The target was a YdhG-like domain-containing protein from Pseudomonas.

Target sequence: MITDARDAAKYVEYYSSIESPQVREAFCMLVGAISATKNYDCSPWTLGGLERSIGIFSASDGSCPFSFVSNHNWLLFYFRLPSFKTEHHSLKALSVEFGEVNEKPDGERTIKLRSVDDVRRLLRIINIF

Starting antibody Fv, with heavy (HC) and light (LC) chains each numbered sequentially: VH: EVQLVESGGGLVKPGGSLKLSCAASGFTFSKYLMSWVRQTPEKRLELVAHITASGSRTYYPDTVKGRFTISRDNAKNTLYLQMSSLKSEDTAMYYCTRDYKHLGVYEYWGQGTTLTVSS VL: DIVMTQSHKFMSTSVGDRVSITCKASQDILKFVAWYQQRPGQSPKLLIYSASLRYTGVPDRFTGSGSGTDFTFTISSVQAEDLAVYYCQQAFSLPLTFGGGTKLEIK

Predicted starting complex, target first:
Amino acid sequence: MITDARDAAKYVEYYSSIESPQVREAFCMLVGAISATKNYDCSPWTLGGLERSIGIFSASDGSCPFSFVSNHNWLLFYFRLPSFKTEHHSLKALSVEFGEVNEKPDGERTIKLRSVDDVRRLLRIINIF
Amino acid sequence: EVQLVESGGGLVKPGGSLKLSCAASGFTFSKYLMSWVRQTPEKRLELVAHITASGSRTYYPDTVKGRFTISRDNAKNTLYLQMSSLKSEDTAMYYCTRDYKHLGVYEYWGQGTTLTVSS
Amino acid sequence: DIVMTQSHKFMSTSVGDRVSITCKASQDILKFVAWYQQRPGQSPKLLIYSASLRYTGVPDRFTGSGSGTDFTFTISSVQAEDLAVYYCQQAFSLPLTFGGGTKLEIK
């Protein structure tokens, strides 16, 4: 749910920075799907100077298990450390679905989303519904 | 540089009320989960309350639930703790804390403000 | 509530020694443990998070290990300024809870 009027302008800015029409659709589907659930809140989120970032915050404990960055031709989606409290996204399952899974030194993982189909696969893996 | 400065502590009789404030600077306050953590005279650390970045969700342990209210004013970069029905066991140093990357760990702590509840 | 137990309230050591402080959780908390240092008269400082990750600027002599229920914080070569109380804290579920602290005394 968008709860801060300053955030609305940021969503428009991030959407507008995307060049690919397929990625723009993916952005809207991802934001829409997260906003439709009671379990998470979306908010534009700048941490350490990271641009065009959106945090996906747990409504139950305020942690941030996921986030994503809008780029020109993909969304860079993060599985942040709090997401490991559940078992809905094994590294093996992610590699089968996305192929290009990057694991950071601190254990965070990233995938690139380039289409609504990528978002649908992601939403199934993280069991947001 | 990140700064958290607590104020409003003092001496209060049992059953009384007091409001603590924490002035935040050096960061985008509205993007951080904030908490109050207290340290008892026995040096035990206890989470007292937390509040999400937007202020939409709060949490209280059972020991203070119904008596304490955490709030924030993101326009003024200020965190608050309204305390009522105070008990002697609420006597502690109260710290304002900033969550690290929403991991449930406290990377910045203010200097603290002391609440003493005594008859 | 998850109880975090630090079995030693006090530990004595000498400069240059290796010291380990333990913390036990009352249930499996994966790696969701942080360690804090509180020097006399100061606020707590974050040293370790996620059981073994050093916070920015923390010297290499401070390390953490463990998973599940048993966690260890180690100072590889104690310095005089390491005189402090050390707390573990679980970050797995609310309420987030702390251990009782271990006071490190330097001989």
């Amino acid at each position: 749910m968008i709860t801060d009027a300053r955030d609305a302008a940021k969503y428009v800015e991030y959407y507008s920075s995307i060049e690919s029409p397929q990625v723009r659709e993916a952005f809207c589907m991802l934001v829409g799907a997260i906003s439709a659930t009671k379990n998470y809140d979306c908010s534009p989120w700048t941490l350490g100077g990271l641009e065009r970032s959106i945090g996906i915050f747990s409504a139950s404990d305020g942690s941030c298990p996921f986030s994503f960055v809008s780029n020109h031709n993909w969304l860079l989606f993060y599985f942040r450390l709090p997401s490991f409290k559940t078992e809905h996204h094994s590294l093996k399952a992610l590699s089968v679905e996305f192929g290009e899974v990057n694991e950071k030194p601190d254990g965070e993982r990233t995938i690139k989303l380039r289409s609504v189909d990528d978002v649908r696969r992601l939403l199934r893996i993280i069991n947001i519904f | 540089e990140v700064q958290l400065v607590e104020s409003g502590g003092g001496l209060v009789k049992p059953g009384g009320s007091l409001k603590l404030s924490c002035a935040a600077s050096g960061f985008t306050f509205s993007k951080y989960l904030m908490s109050w953590v207290r340290q008892t005279p026995e040096k035990r650390l206890e989470l007292v309350a937390h509040i999400t970045a937007s202020g939409s969700r709060t949490y209280y342990p059972d020991t203070v639930k119904g008596r304490f209210t955490i709030s924030r004013d993101n326009a003024k970069n200020t965190l608050y703790l309204q305390m009522s029905s105070l008990k002697s066991e609420d006597t502690a140093m109260y710290y304002c804390t900033r969550d690290y990357k929403h991991l449930g760990v406290y990377e910045y702590w203010g200097q603290g403000t002391t609440l003493t509840v005594s008859s | 509530d998850i109880v975090m137990t630090q079995s030693h309230k006090f530990m004595s050591t000498s400069v240059g020694d290796r010291v380990s402080i333990t913390c036990k959780a009352s249930q499996d908390i994966l790696k969701f443990v942080a360690w804090y240092q509180q020097r006399p008269g100061q606020s707590p400082k974050l040293l370790i998070y996620s059981a073994s990750l050093r916070y920015t600027g923390v010297p290499d002599r401070f390390t953490g290990s463990g998973s599940g229920t048993d966690f260890t914080f180690t100072i590889s070569s104690v310095q005089a300024e390491d005189l402090a109380v050390y707390y573990c804290q679980q970050a797995f579920s609310l309420p987030l809870t702390f251990g009782g602290g271990t006071k490190l005394e330097i001989k």

All structures and binding effects described here were computed, not measured.

## Round 1

HC H102L replaced a CDR-H3 histidine that lay against target W45, F57, S63 and C64 and hydrogen-bonded to the G62 and C64 backbone. Predicted binding was severely impaired, and the starting Fv remained the working design. No reliable complex emerged, suggesting that leucine could not reproduce the ring's fit.

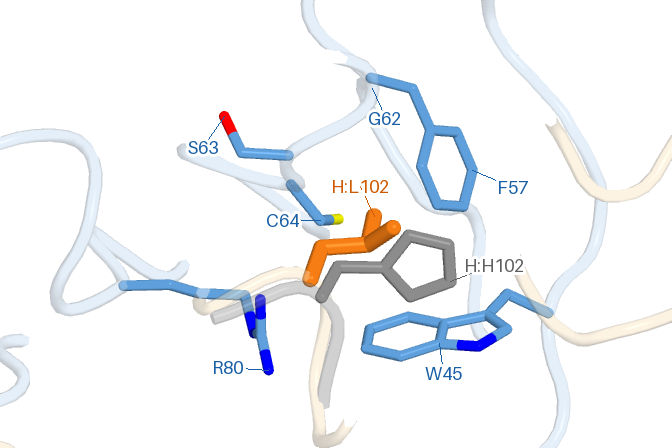
HC H102L overlaid on the earlier pose, with the old side chain gray, the new one orange, and target W45, F57, S63 and C64 blue. Each close-up shows one of several predicted models, with close polar atoms joined by dashes; some don't hold up in repeat predictions, and the text doesn't count them.

## Round 2

HC L33R altered a CDR-H1 contact with target G62. The working design remained by far the better predicted binder. The variant could not be placed confidently, perhaps because a long, charged side chain did not fit against this loop.

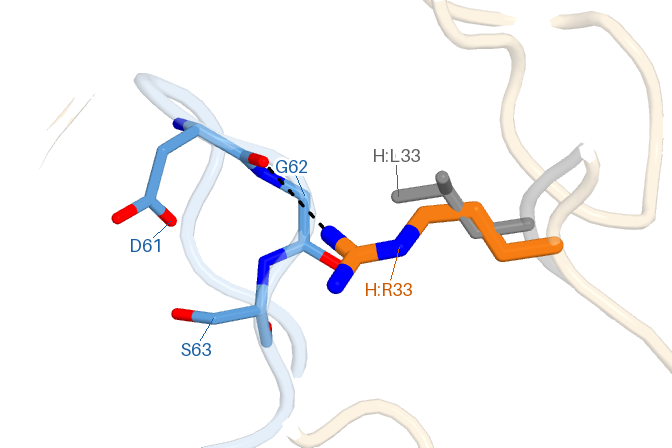
HC L33R with target D61, G62 and S63.

## Round 3

HC Y32R replaced a tyrosine resting on target L47. Computed affinity hardly moved, and the swap was not kept. Arginine maintained that contact, so a ring appeared unnecessary. Elsewhere, HC R57 gained a salt bridge to target D41.

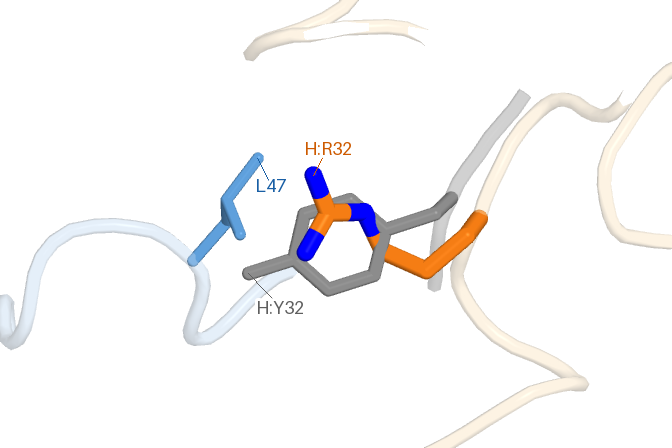
HC Y32R beside target L47.

## Round 4

HC Y32E + LC L30F changed the same tyrosine and a leucine that grazed target F84 and K85. Modelled binding was impaired. With no dependable pose and neither swap tested alone, the cause remained unresolved.

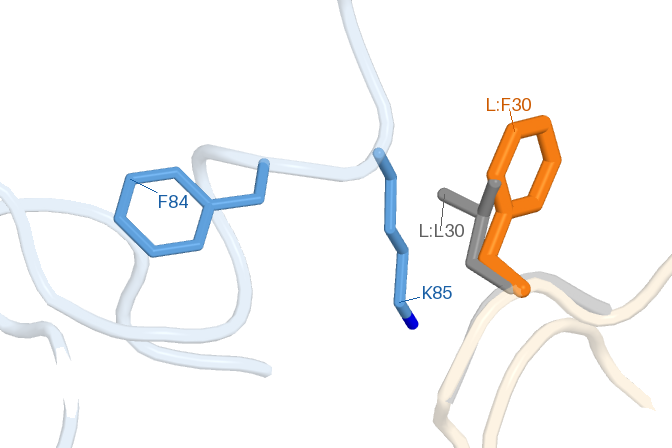
LC L30F overlaid on the earlier pose, near target F84 and K85.

## Round 5

HC H102F + LC F92M changed the histidine against target W45, F57, S63 and C64, and a phenylalanine against target K85. The working design was outperformed in predicted binding, and both swaps were carried forward. HC F102 kept the packing without the histidine's hydrogen bonds, while LC M92 retained both packing and a backbone hydrogen bond with K85. A nonpolar ring may have suited the target's aromatic residues, but neither swap could be credited separately.

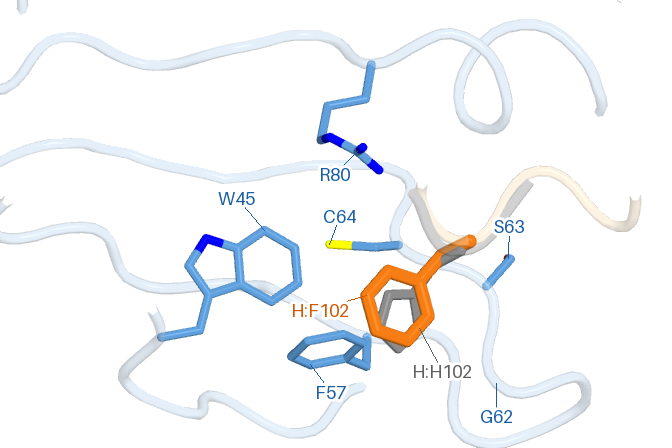
HC H102F among target W45, F57, S63 and C64.

## Round 6

LC A91G trimmed a CDR-L3 residue whose backbone hydrogen-bonded to target K85. Predicted affinity moved upward, and the swap joined the working design. The bond persisted, so the contacts did not explain the gain.

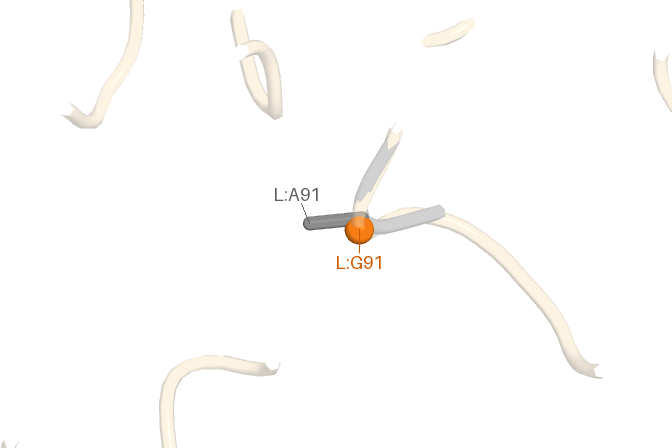
LC A91G, with no target residue near enough to draw.

## Round 7

LC L94H replaced a leucine lying against target D61. Computed binding was weakened. Histidine only brushed D61, and both the HC R57 salt bridge to target D41, present by then in the working design, and the LC M92 bond to target K85 disappeared. Leucine may have helped seat the wider interface.

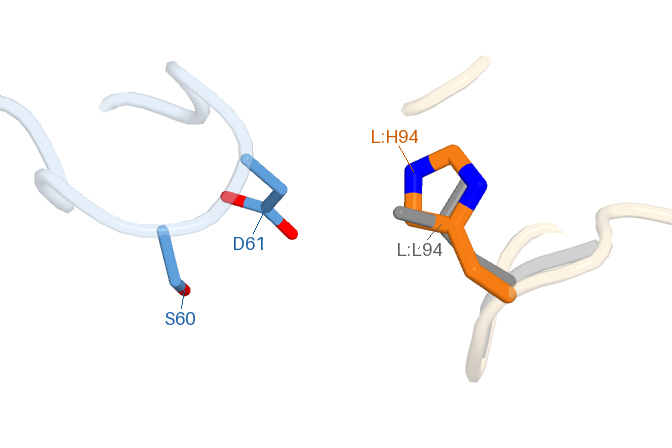
LC L94H near target S60 and D61.

## Round 8

HC R57G removed the CDR-H2 side chain that paired with target D41 and touched A59. The working design was predicted to bind far better. The variant had no reliable pose, plausibly reflecting the loss of both charge pairing and packing.

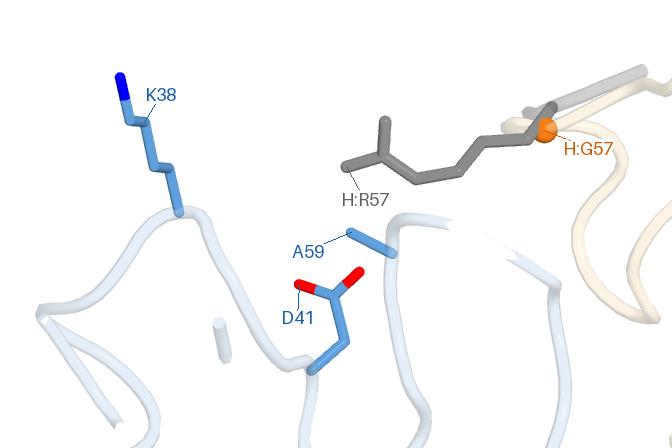
HC R57G with target K38, D41 and A59.

## Round 9

HC L103Y + LC F32Y changed two residues contacting the target's helical L81 and P82, with the phenylalanine also reaching K85. Modelled affinity moved downward. HC Y103 kept its packing and hydrogen-bonded to target E108, while LC Y32 bonded to the L81 and K85 backbone but lost P82. The new bonds may not have repaid the cost of burying hydroxyl groups.

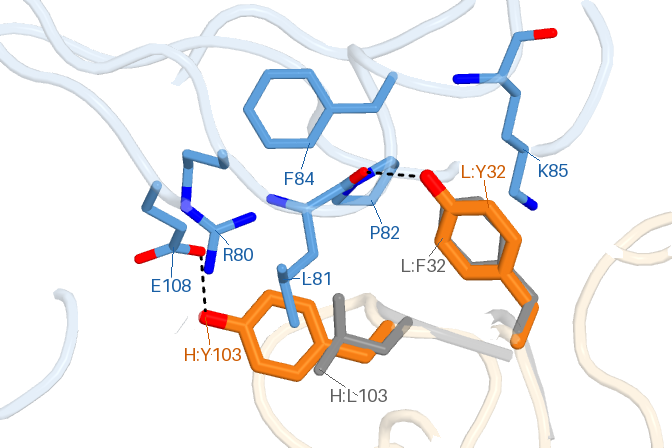
HC L103Y + LC F32Y around target L81, P82, K85 and E108.

## Round 10

HC R57V put a short, branched residue in place of the arginine contacting target D41 and A59. Predicted binding was greatly impaired. No confident arrangement was found, suggesting that a small hydrophobic group could not replace arginine's reach and charge.

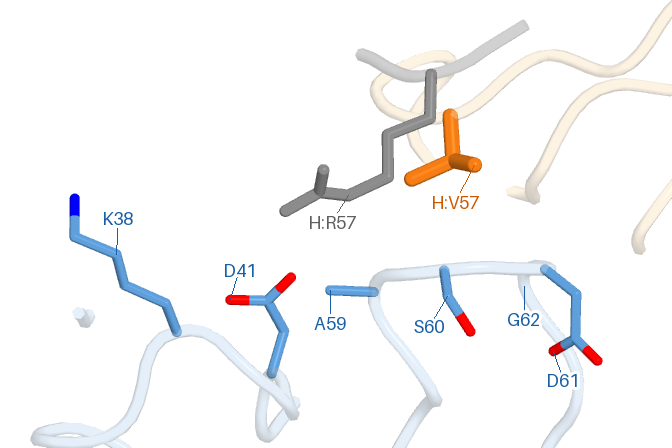
HC R57V near target D41 and the A59 to G62 loop.

## Round 11

HC R57D reversed the charge facing target D41. The working design remained much the stronger binder in the prediction. The variant lacked a trustworthy pose, and repulsion between the aspartates may have compounded the loss of the salt bridge.

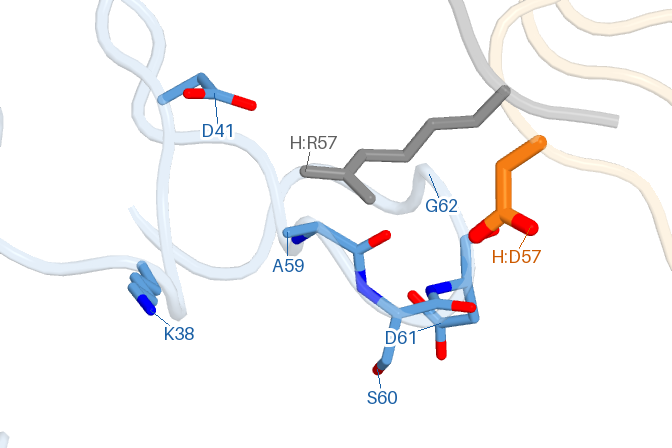
HC R57D with target K38, D41, A59 and D61.

## Round 12

LC F32Y, now alone, added a hydroxyl to the ring against target L81, P82 and K85. Computed affinity fell sharply. No reliable complex was obtained, but the result suggested that this helical patch preferred a nonpolar ring. It also implicated this swap in round 9, where HC L103Y may have softened the loss.

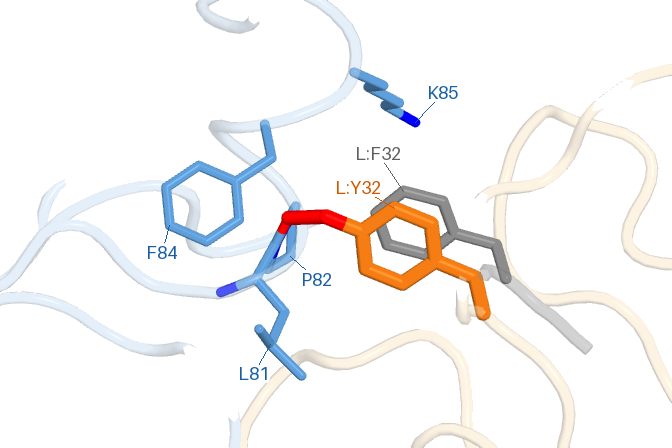
LC F32Y with target L81, P82, F84 and K85.

## Round 13

HC H50Y enlarged a residue that scarcely reached target D61. Modelled binding was severely impaired. Tyrosine lay against D61 and hydrogen-bonded to its backbone, so the contacts offered no explanation, although crowding was possible.

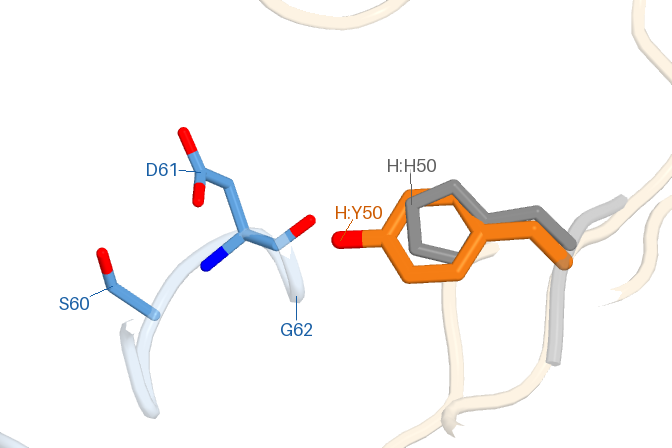
HC H50Y beside target S60, D61 and G62.

## Round 14

HC G104L added a side chain at a CDR-H3 position with no consistent target contact. The working design was far outperformed in predicted binding, and the swap was adopted. Leucine settled against target D61 and S63. HC H50 gained a hydrogen bond to the D61 backbone, and HC Y59 gained packing against target A59 and a bond to its backbone. Filling a gap probably steadied the fit around this loop.

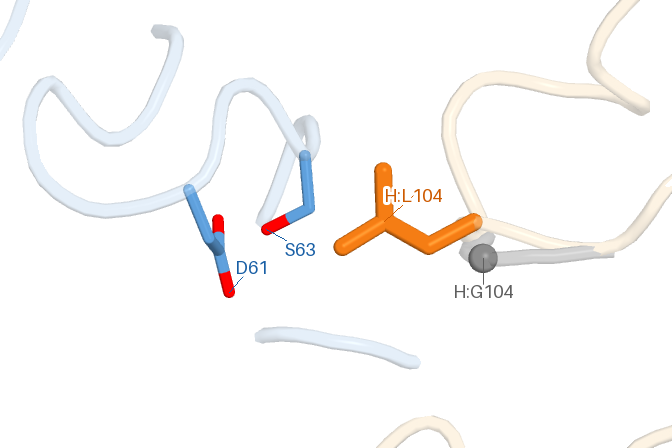
HC G104L with target D61 and S63.

## Round 15

HC L103F + LC L30K replaced one leucine against target L81 and P82 and another grazing F84 and K85. Predicted affinity was essentially unmoved, and neither swap was kept. Phenylalanine preserved the packing, while lysine touched K85 and bonded to its backbone. HC K31 also gained a bond to target T46, and LC Y49 met target L81. These additions apparently contributed little or were offset.

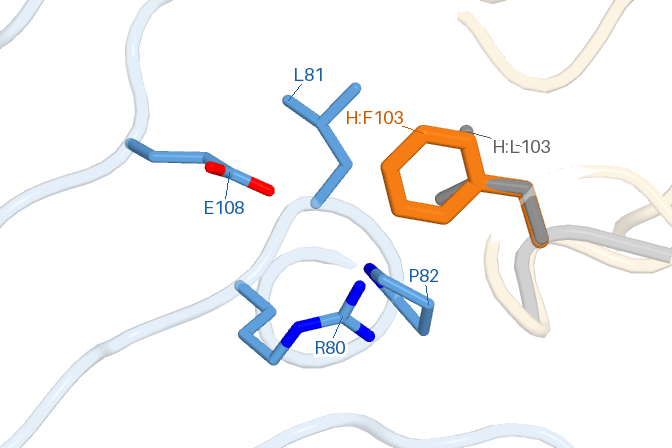
HC L103F near target R80, L81, P82 and E108.

## Round 16

HC R57L again replaced the arginine that paired with target D41 and lay along A59. Computed binding was strongly impaired. Leucine contacted target S60 and D61 instead, and HC Y59 lost its hold on A59 and S60. Arginine therefore seemed to support neighboring contacts as well as supplying charge.

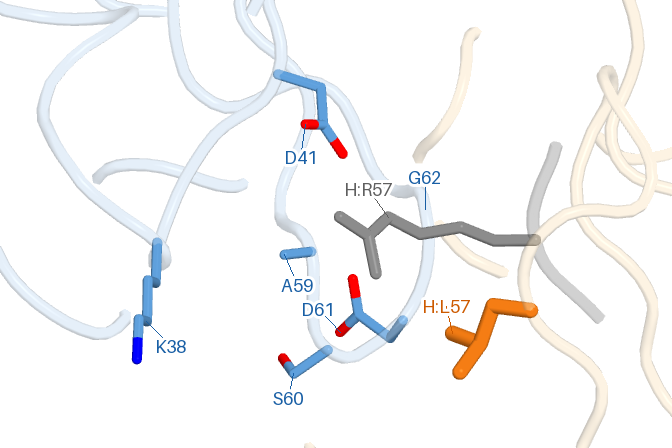
HC R57L with target D41, A59, S60 and D61.

## Round 17

HC Y59T + HC L104Y changed a tyrosine spanning target A59 to G62, hydrogen-bonded to the backbone at both ends, and the leucine against target D61 and S63. The working design was expected to bind far better. No confident pose emerged. Lost loop coverage, excess bulk at HC 104, or both could have been responsible.

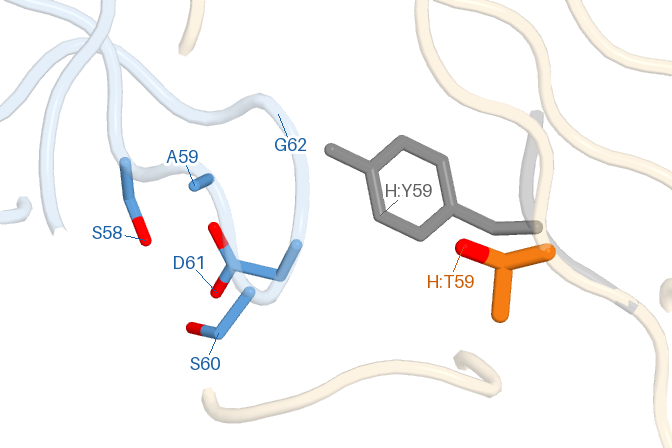
HC Y59T overlaid on the earlier pose, beside target S58 to G62.

## Final design and predicted preferences

The best design carried HC H102F + HC G104L + LC A91G + LC F92M. It had a confidently modelled interface and was predicted to bind far better than the starting Fv.

Final sequence: VH: EVQLVESGGGLVKPGGSLKLSCAASGFTFSKYLMSWVRQTPEKRLELVAHITASGSRTYYPDTVKGRFTISRDNAKNTLYLQMSSLKSEDTAMYYCTRDYKFLLVYEYWGQGTTLTVSS VL: DIVMTQSHKFMSTSVGDRVSITCKASQDILKFVAWYQQRPGQSPKLLIYSASLRYTGVPDRFTGSGSGTDFTFTISSVQAEDLAVYYCQQGMSLPLTFGGGTKLEIK

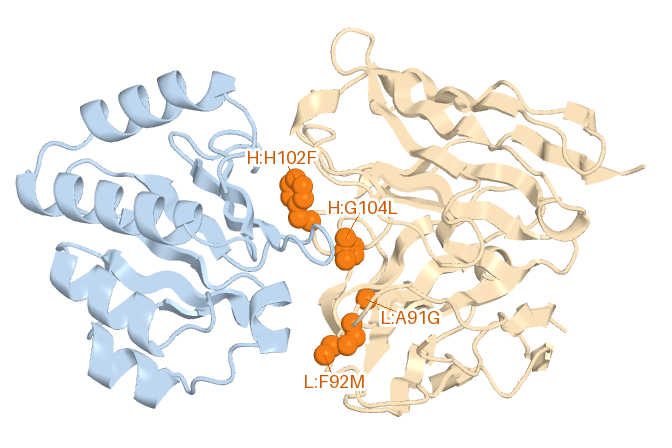
The final complex, with the target pale blue, the binder pale orange, and side chains differing from the start as orange spheres.

The predictions favored a binder that gripped both the target's A59 to C64 loop and its helical patch from L81 to K85. Around the loop, they favored a long, positive arginine at HC 57 to pair with target D41, an aromatic ring at HC 102 against target L47, F57, S63 and C64, and leucine at HC 104 against target D61 and S63. Leucines at HC 33 and LC 94 and histidine at HC 50 each beat the one alternative tried. HC Y59 covered much of the loop, although it was never changed alone.

At the helix, the predictions favored phenylalanine at LC 32 and glycine at LC 91, with the backbone of LC 91 and 92 bonding to target K85. Methionine at LC 92 was supported only together with HC F102. HC 103 supplied hydrophobic contact with target L81 and P82, for which leucine sufficed.

The swaps to avoid were those that removed HC R57, put leucine at HC 102, introduced arginine at HC 33 or histidine at LC 94, or placed tyrosine at LC 32 or HC 50. Extra hydrogen bonds alone were a poor guide to predicted affinity, and the largest gain came from adding a nonpolar side chain where the binder had made no steady contact.